# Redesigning a minibinder against a DUF86 domain-containing protein

The target is a DUF86 domain-containing protein from the Patescibacteria group.

Target sequence: MQVQQKERPALQSILFSLNEVIAALSALAEINKLHAEIREMNSVQRENLVLRAETVVTLVGATRDYFCIRIANLFDKRKDIHSLKKYFRGDAIDKLEKHAITVAAIKARHNNIAHMGKIYTKWPEIDDILAATDLKELLEGIRLGILINR

Starting design, a 94-residue minibinder: SLGSGSVEHLPLSGKEKILATLEALKRYLESDDTDLGEEIITLIQLIIKYMRREGIDPDEMIKILDEVIERGTKDIDFLKELAKKVEEVIKRVR

Computed backbone of the complex, before any changes:
């Protein structure tokens, strides 16, 4: 992470973070669909994959982790970090912060990355993340609202 | 102001959402601010997505996106040219 990111205008930093969370959610849906398709393949079909099945499993986990880190960063309270609530207020932001997926992601990031894992905290389940259409709507609505209300 | 960002869950129709986003894009293009490239590109991409969802032809917005990618967002006169094109798109959508 580069030092220059702290000098970015607050709006651009928040927009970047929202775009990354939403993009990660879309990527997770796509790679999770591929993983589900692989589970239905026979051994011959799996041998013909461009991506090895083990690679797809790793990408699913890594994409879930990235999504969780990014959504947790939106609510990071550290003084040198741009986060949503430092600049914006509203019911949608409060709902996003209190959403079960967000809460679990914040806890998992803190425990699994910051503490180096004395007590492993399970990342939110991928199926729960993807089923949470209200979470996606909150993220997209917040982004749009920030953009159009300027 | 960033500090006044009340973000309410408001149900916008597909057409209302397109128009609101186009109006915001026009404001950004007319702002005399050359550091809004990320916002401009995001708004254009959203408009294209919303138009596709509504079955509205996004071709002119795609052309505008291509111009922005090619020429960037640092030329105020270019941005104002784009704002005129966006206004024509607004008129067509209405």
């Amino acid at each position: 992470m580069q030092v220059q990111q702290k000098e970015r205008p607050a709006l651009q930093s928040i927009l970047f973070s929202l775009n990354e969370v939403i993009a990660a959610l879309s990527a997770l849906a796509e790679i999770n669909k591929l993983h589900a398709e692989i589970r239905e393949m026979n051994s011959v079909q799996r041998e013909n994959l461009v991506l090895r099945a083990e690679t797809v499993v790793t990408l699913v986990g890594a994409t879930r982790d990235y999504f969780c880190i990014r959504i947790a960063n939106l609510f990071d309270k550290r003084k040198d970090i741009h986060s949503l609530k430092k600049y914006f207020r509203g019911d949608a932001i409060d709902k996003l912060e209190k959403h079960a997926i967000t809460v679990a992601a914040i806890k998992a990031r803190h425990n699994n990355i910051a503490h180096m894992g004395k007590i492993y905290t399970k990342w939110p389940e991928i199926d729960d993340i993807l089923a949470a259409t209200d979470l996606k709507e909150l993220l997209e609505g917040i982004r749009l609202g920030i953009l159009i209300n300027r | 102001s960033l500090g006044s960002g009340s973000v309410e869950h408001l149900p916008l129709s597909g057409k209302e959402k397109i128009l609101a986003t186009l109006e915001a894009l026009k404001r950004y293009l007319e702002s005399d601010d050359t550091d809004l490239g990320e916002e401009i590109i995001t708004l254009i991409q959203l408009i294209i997505k919303y138009m596709r969802r509504e079955g509205i032809d996004p071709d002119e917005m795609i052309k505008i996106l291509d111009e922005v990618i090619e020429r960037g967002t640092k030329d105020i006169d270019f941005l104002k040219e784009l704002a005129k094109k966006v206004e024509e798109v607004i008129k067509r959508v209405r």

Every structure and every binding outcome below is a computational prediction; nothing has been measured in the laboratory.

## V7H/T42F/K49N

V7H/T42F/K49N is predicted to weaken binding greatly, so the starting design stays the incumbent. In that design, loop residue V7 only grazes the target's I146. On helix 2, T42 hydrogen-bonds to the target's N19 and rests against its L147, while K49 forms a salt bridge with the target's E140. The variant has no reliably modelled placement, so no replacement contacts can be read. Losing the lysine's positive charge opposite E140 is a plausible contributor, but the three replacements are not separated.

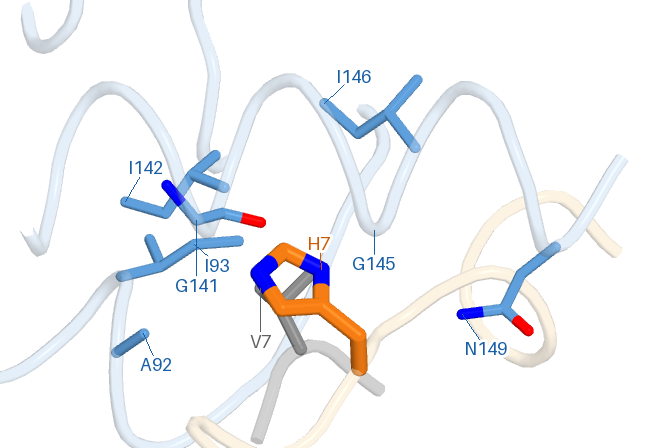
V7H in close-up, with the old side chain in gray, the new one in orange and target residues including I93, I142, G145 and I146 in blue. Here and below, any dashes link polar atoms that lie close in one sampled model; the description keeps to bonds found in a majority of the models.

## L36R/E38Q/L43F

With L36R/E38Q/L43F, the modelled interaction becomes far weaker, and the starting design remains the incumbent. Loop residue L36 lies at the edge of the interface, near the target's Q12. On helix 2, E38 pairs with the target's R8 and leans on its F16, and L43 sits against its L147. The new side chains cannot be placed with confidence. The contacts therefore don't show which replacement does the damage.

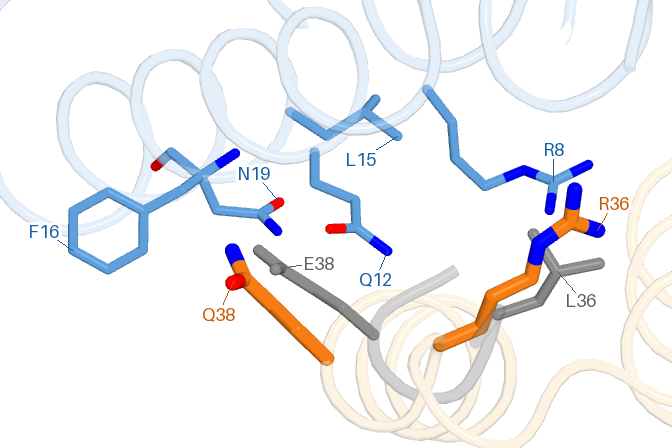
L36R and E38Q in close-up, with the target's R8, Q12, L15, F16 and N19.

## P11K

P11K leaves predicted binding essentially unchanged, and it is not carried forward. P11 sits in a binder loop and has no lasting contact with the target; neither does the lysine that replaces it. The one visible difference lies elsewhere: the salt bridge to the target's R8 passes from the binder's E38 to its D33. A new side chain that meets nothing on the target would be expected to change little.

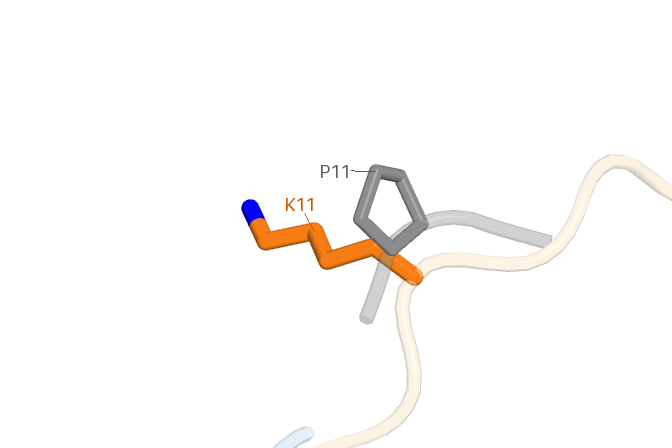
P11K in close-up, where no target residue is close enough to be drawn.

## L2F/S6V/L46G

L2F/S6V/L46G is predicted to strengthen binding, and all three replacements enter the new incumbent. Before the change, loop residues L2 and S6 and helix 2 residue L46 make only slight contacts. Now F2 rests against the target's Y87 and V6 against its R89, while G46 keeps only a light touch on L144. The binder also shifts: T42 reaches the target's R143, and K49 and R53 form salt bridges with its E137. In exchange, K17 leaves the target's L144, the backbone of D35 loses its hydrogen bond to Q12, and E38 loses R8. The aromatic pairing of F2 with Y87 probably helps, though the gain belongs to the set.

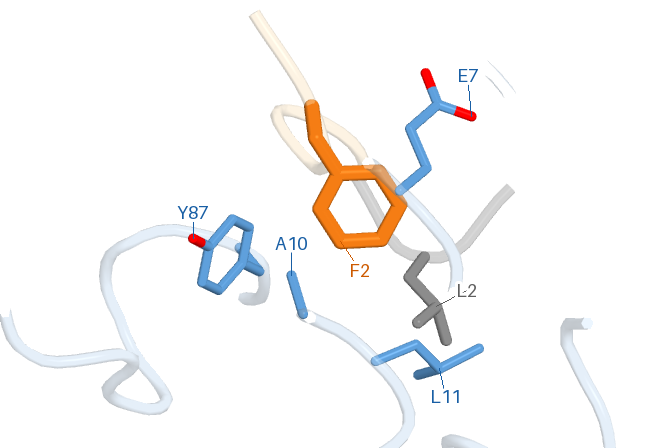
L2F in close-up, with the old binder laid onto the new pose and the target's E7, A10, L11 and Y87 drawn.

## L43F

L43F, tried alone, is predicted to weaken binding greatly, and the incumbent keeps its leucine. L43 is on helix 2, where it sits against the target's L147. With phenylalanine there, the model finds no dependable placement for the binder. Both side chains are nonpolar, so polarity is not the issue; the larger aromatic ring may simply not fit. The same replacement was part of L36R/E38Q/L43F, and here it proves damaging without company.

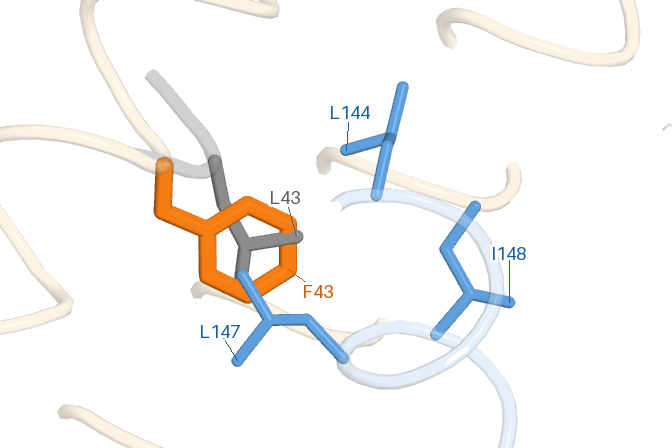
L43F in close-up, with the target's L144, L147 and I148.

## H9F

H9F makes the modelled interaction stronger, and F9 joins the incumbent. H9 is a loop residue with no lasting contact. As phenylalanine, it lies against the target's F88, I93, I142, G145 and I146, and its backbone hydrogen-bonds with the backbone of R89. The pose moves as well, giving V7 a backbone hydrogen bond with the target's Y87 and contact with N149, and E8 a salt bridge with R89. A nonpolar ring likely suits this largely nonpolar patch better than histidine does.

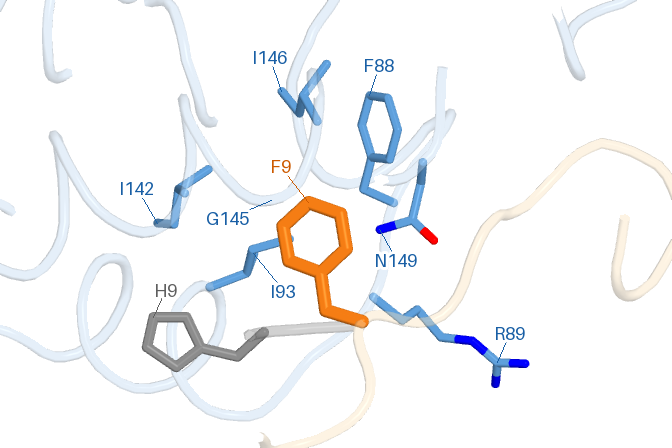
H9F in close-up, with the old binder laid onto the new pose and target residues including F88, R89, I93, I142 and I146 drawn.

## A24L

A24L is predicted to weaken binding greatly, so A24 stays. This residue is on helix 1, where its small side chain rests against the target's I148. Leucine is also nonpolar, yet the variant has no trustworthy pose. The likeliest inference is one of size: there may be no room for a longer side chain between helix 1 and the target.

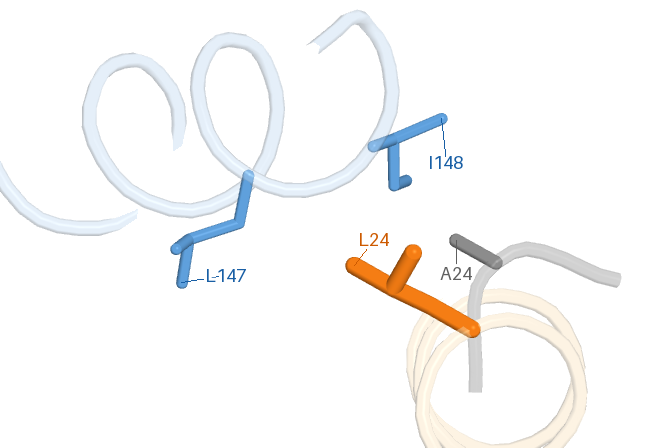
A24L in close-up, with the target's L147 and I148.

## G5F/A20I/D33M

G5F/A20I/D33M is predicted to weaken binding, and the incumbent is unchanged. Some contacts actually grow. Loop residue F5 now lies against the target's F88 and has backbone hydrogen bonds with Y87 and R89, and I20 on helix 1 meets I148. M33, in another loop, has no lasting contact, whereas D33 came near the target's R8. The pose also shifts, costing V7 its backbone hydrogen bond with Y87 and its contact with N149, and V6 its contact with F88. The added contacts don't explain the weaker prediction; the disturbed neighbours may.

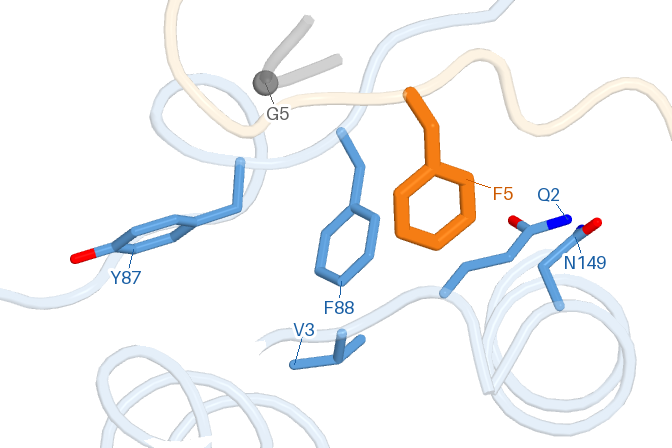
G5F in close-up, with the old binder laid onto the new pose and the target's Q2, V3, Y87, F88 and N149 drawn.

## F9M

F9M produces no real change in predicted binding, and the incumbent keeps F9. The loop methionine meets the same target residues as the phenylalanine: F88, I93, I142, G145 and I146. The backbone hydrogen bond with R89 also survives. This suggests that the patch asks for a sizeable nonpolar side chain rather than for an aromatic ring in particular.

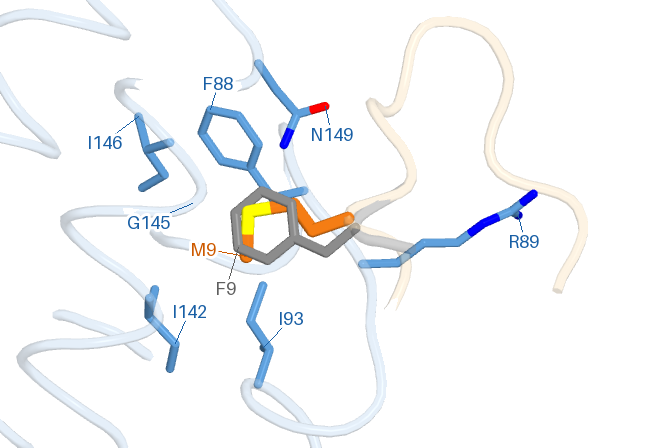
F9M in close-up, with target residues including F88, R89, I93, I142 and I146.

## V6Y/T21W/D33W

For V6Y/T21W/D33W, the modelled interaction gets much weaker, and none of the three is kept. In the incumbent, loop residue V6 lies against the target's Y87 and F88, T21 on helix 1 touches I148, and loop residue D33 comes near R8. The variant has no reliable pose to compare. All three replacements bring in large aromatic side chains, and crowding is a reasonable suspicion, but the trial cannot say at which position.

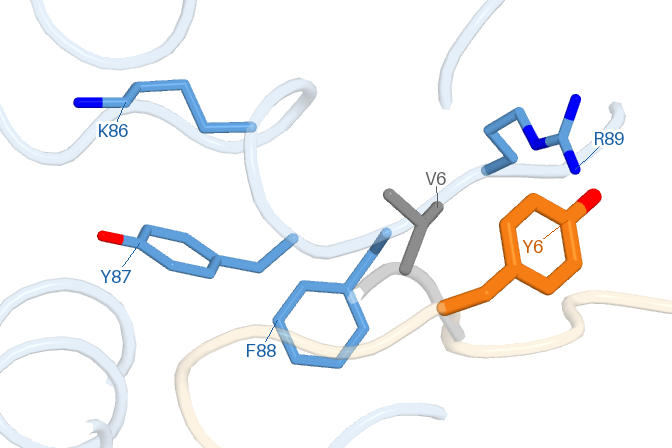
V6Y in close-up, with the variant laid onto the earlier design's pose and the target's K86, Y87, F88 and R89 drawn.

## E8I/Y50E/R53Y

E8I/Y50E/R53Y is predicted to weaken binding greatly, leaving the incumbent as it was. Loop residue I8 gains contact with the target's F88 and N149 but gives up E8's salt bridge with R89. On helix 2, E50 loses Y50's contact with L144, and Y53 loses R53's salt bridge with E137. The pose shifts too, and V7 loses its backbone hydrogen bonds with Y87 and R89, although L10 reaches G145. Giving up charged pairs with both R89 and E137 probably costs more than the new nonpolar contacts return.

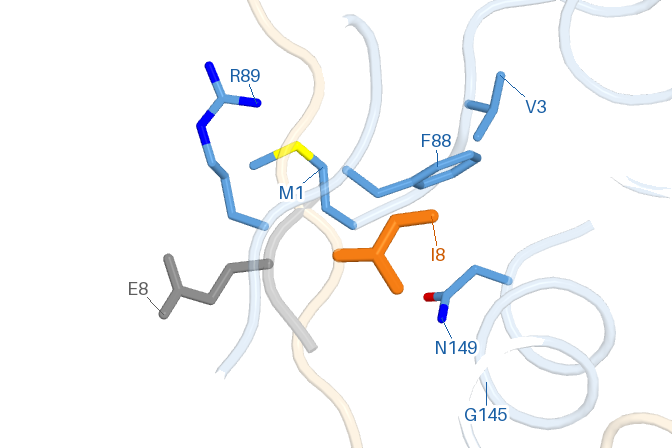
E8I in close-up, with target residues including V3, F88, R89, G145 and N149.

## F9G/A24V/E39R

F9G/A24V/E39R is another variant predicted to bind far more weakly, and the incumbent stands. F9 covers the nonpolar patch around the target's I93 and I142, A24 on helix 1 rests against I148, and E39 on helix 2 combines contact with L147 and a salt bridge with R150. No confident placement emerges for the replacements. E39R would set a positive charge near the positive R150, a likely source of repulsion, while F9G removes the loop's nonpolar side chain. Their separate shares remain unknown.

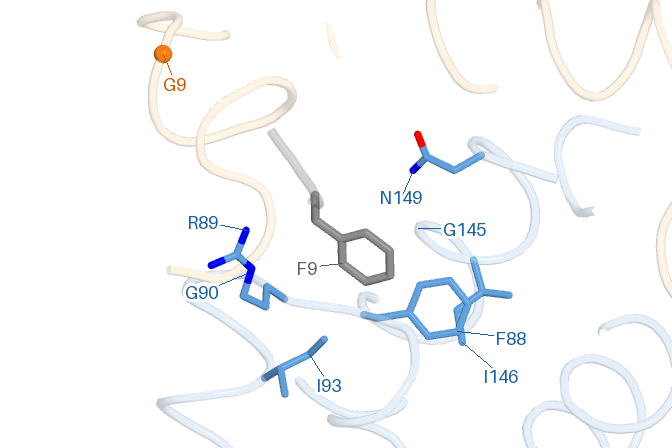
F9G in close-up, with the variant laid onto the earlier design's pose and target residues including F88, R89, I93, G145 and I146 drawn.

## V6Q/E8Q/F9Y

V6Q/E8Q/F9Y is predicted to weaken binding greatly, so V6, E8 and F9 all remain. The three are neighbours in the binder's loop. Q6 now leans on the target's R89 instead of Y87 and F88, Q8 retains only a slight contact with R89 in place of a salt bridge, and Y9 loses the nonpolar patch altogether. V7 also loses its backbone hydrogen bond with Y87. The added polarity probably suits this nonpolar surface poorly, though the replacements are not tested apart.

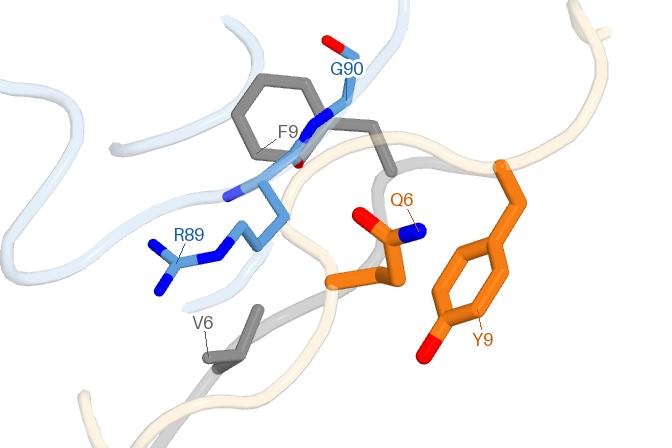
V6Q and F9Y in close-up, with the old binder laid onto the new pose and the target's R89 and G90 drawn.

## S4D/T21L/T42I

S4D/T21L/T42I is predicted to strengthen binding, and all three replacements are carried forward. Loop residue S4 had no lasting contact; D4 forms a salt bridge with the target's R89, while E8 gives up its own. On helix 1, L21 keeps T21's contact with I148 and adds L144. On helix 2, I42 holds the same neighbours as T42, R143 and L147. Y50 loses L144. The extra nonpolar surface of L21 probably contributes, but the improvement cannot be divided among the three.

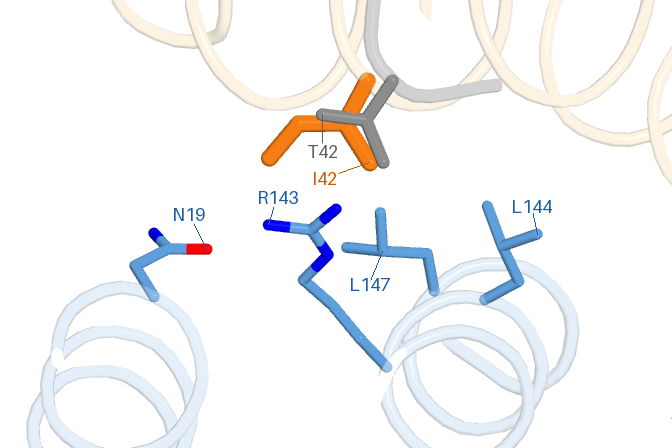
T42I in close-up, with the target's N19, R143, L144 and L147.

## L21R/E39L/K49V

With L21R/E39L/K49V, predicted binding falls sharply, and the incumbent is retained. L21 on helix 1 sits against the target's L144 and I148. On helix 2, E39 has its salt bridge with R150, and K49 pairs with both E137 and E140. The model gives no dependable pose for the variant. Two charged side chains that face opposite charges become nonpolar, which is a likely reason for the loss, though L21R may share in it.

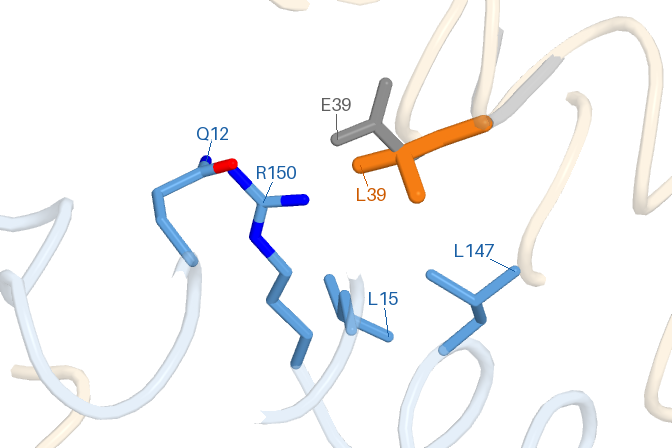
E39L in close-up, with the variant laid onto the earlier design's pose and the target's Q12, L15, L147 and R150 drawn.

## L21D/E38K/E39D

L21D/E38K/E39D is predicted to weaken binding greatly, and nothing is carried forward. Before the change, L21 covers the target's L144 and I148, E38 on helix 2 hydrogen-bonds to N19, and E39 contacts L147 and R150. Again, the new contacts cannot be read with confidence. L21D puts a negative charge where a nonpolar side chain meets nonpolar neighbours, a plausible problem. E39D keeps its charge on a shorter side chain, and its own effect stays unresolved.

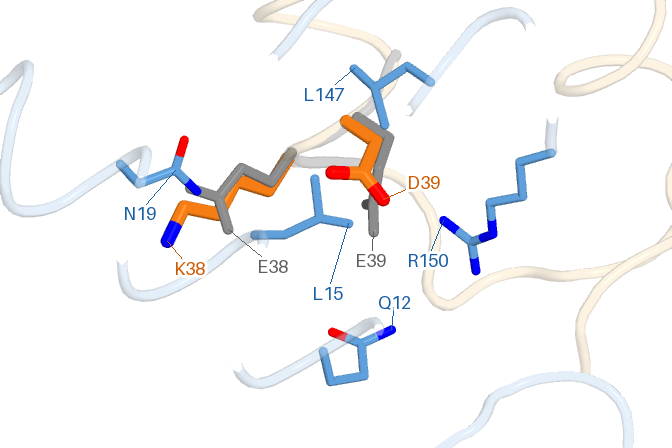
E38K and E39D in close-up, with the variant laid onto the earlier design's pose and the target's Q12, L15, N19, L147 and R150 drawn.

## P11K/I41K/I76L

P11K/I41K/I76L is predicted to strengthen binding, and all three replacements join the incumbent. Loop residue K11 now rests against the target's D91, where P11 had no lasting contact. K41 on helix 2 and L76 on helix 4 meet nothing on the target, just like the isoleucines they replace, and E38 loses its hydrogen bond to N19. Attraction between K11 and the oppositely charged D91 may help. P11K alone did nothing for the starting design, where K11 had no such contact, so the gain may depend on the altered background or on the other two replacements.

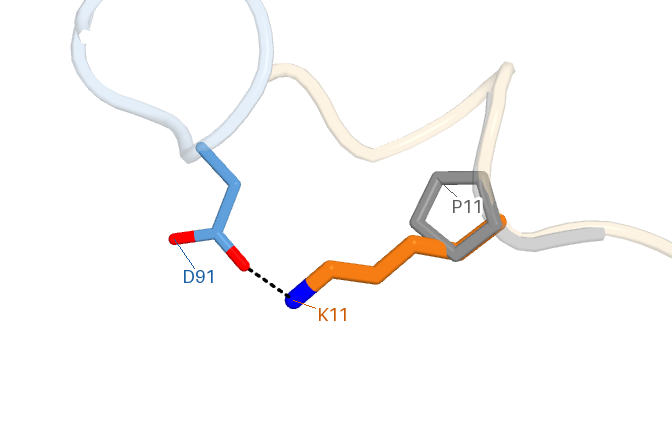
P11K in close-up, with the target's D91.

## The final design

The last incumbent is the overall best, with predicted binding much stronger than that of the starting design. It carries L2F/S4D/S6V/H9F/P11K/T21L/I41K/T42I/L46G/I76L.

Final design: SFGDGVVEFLKLSGKEKILALLEALKRYLESDDTDLGEEIKILIQGIIKYMRREGIDPDEMIKILDEVIERGTKDLDFLKELAKKVEEVIKRVR

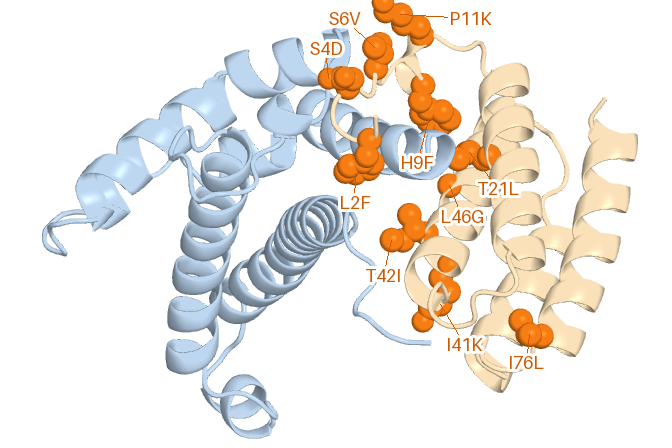
The whole final complex, with the target in pale blue, the binder in pale orange and the side chains that differ from the start as orange spheres.

## What this target wants from a binder

The predictions favor a binder that joins a nonpolar core to well-placed charges. In the loop, position 9 should carry a sizeable nonpolar side chain to cover the target's G141, L144, G145 and I148. Phenylalanine and methionine are predicted to serve about equally, while glycine and tyrosine appear only in variants that fail alongside other replacements. Next to it, V7 lies against F88, I93 and G145, and its backbone hydrogen bond with R89 is worth preserving.

On the helices, size matters as much as polarity. A24 should stay small and L43 should stay leucine, since A24L and L43F are each damaging alone. Position 21 favors leucine against L144 and I148; its arginine, aspartate and tryptophan versions all sit in failing sets. Isoleucine at position 42 belongs to a successful set and phenylalanine to a failing one, so a moderate nonpolar side chain looks the safer choice.

Charges should oppose those of the target. K49 and R53 face E137, with K49 also reaching E140; E39 faces R150, D4 faces R89, and K11 lies beside D91. Removing or reversing the charges at 39, 49 or 53 occurs only in variants predicted to be much weaker, though never in isolation. The bond from E38 to R8 seems dispensable, because it disappears without a predicted penalty.

What to avoid, then, is added bulk at 24 and 43, charge at 21, and polar replacements around position 9. More contact is not enough by itself: G5F/A20I/D33M gains several contacts and is still predicted to bind less well.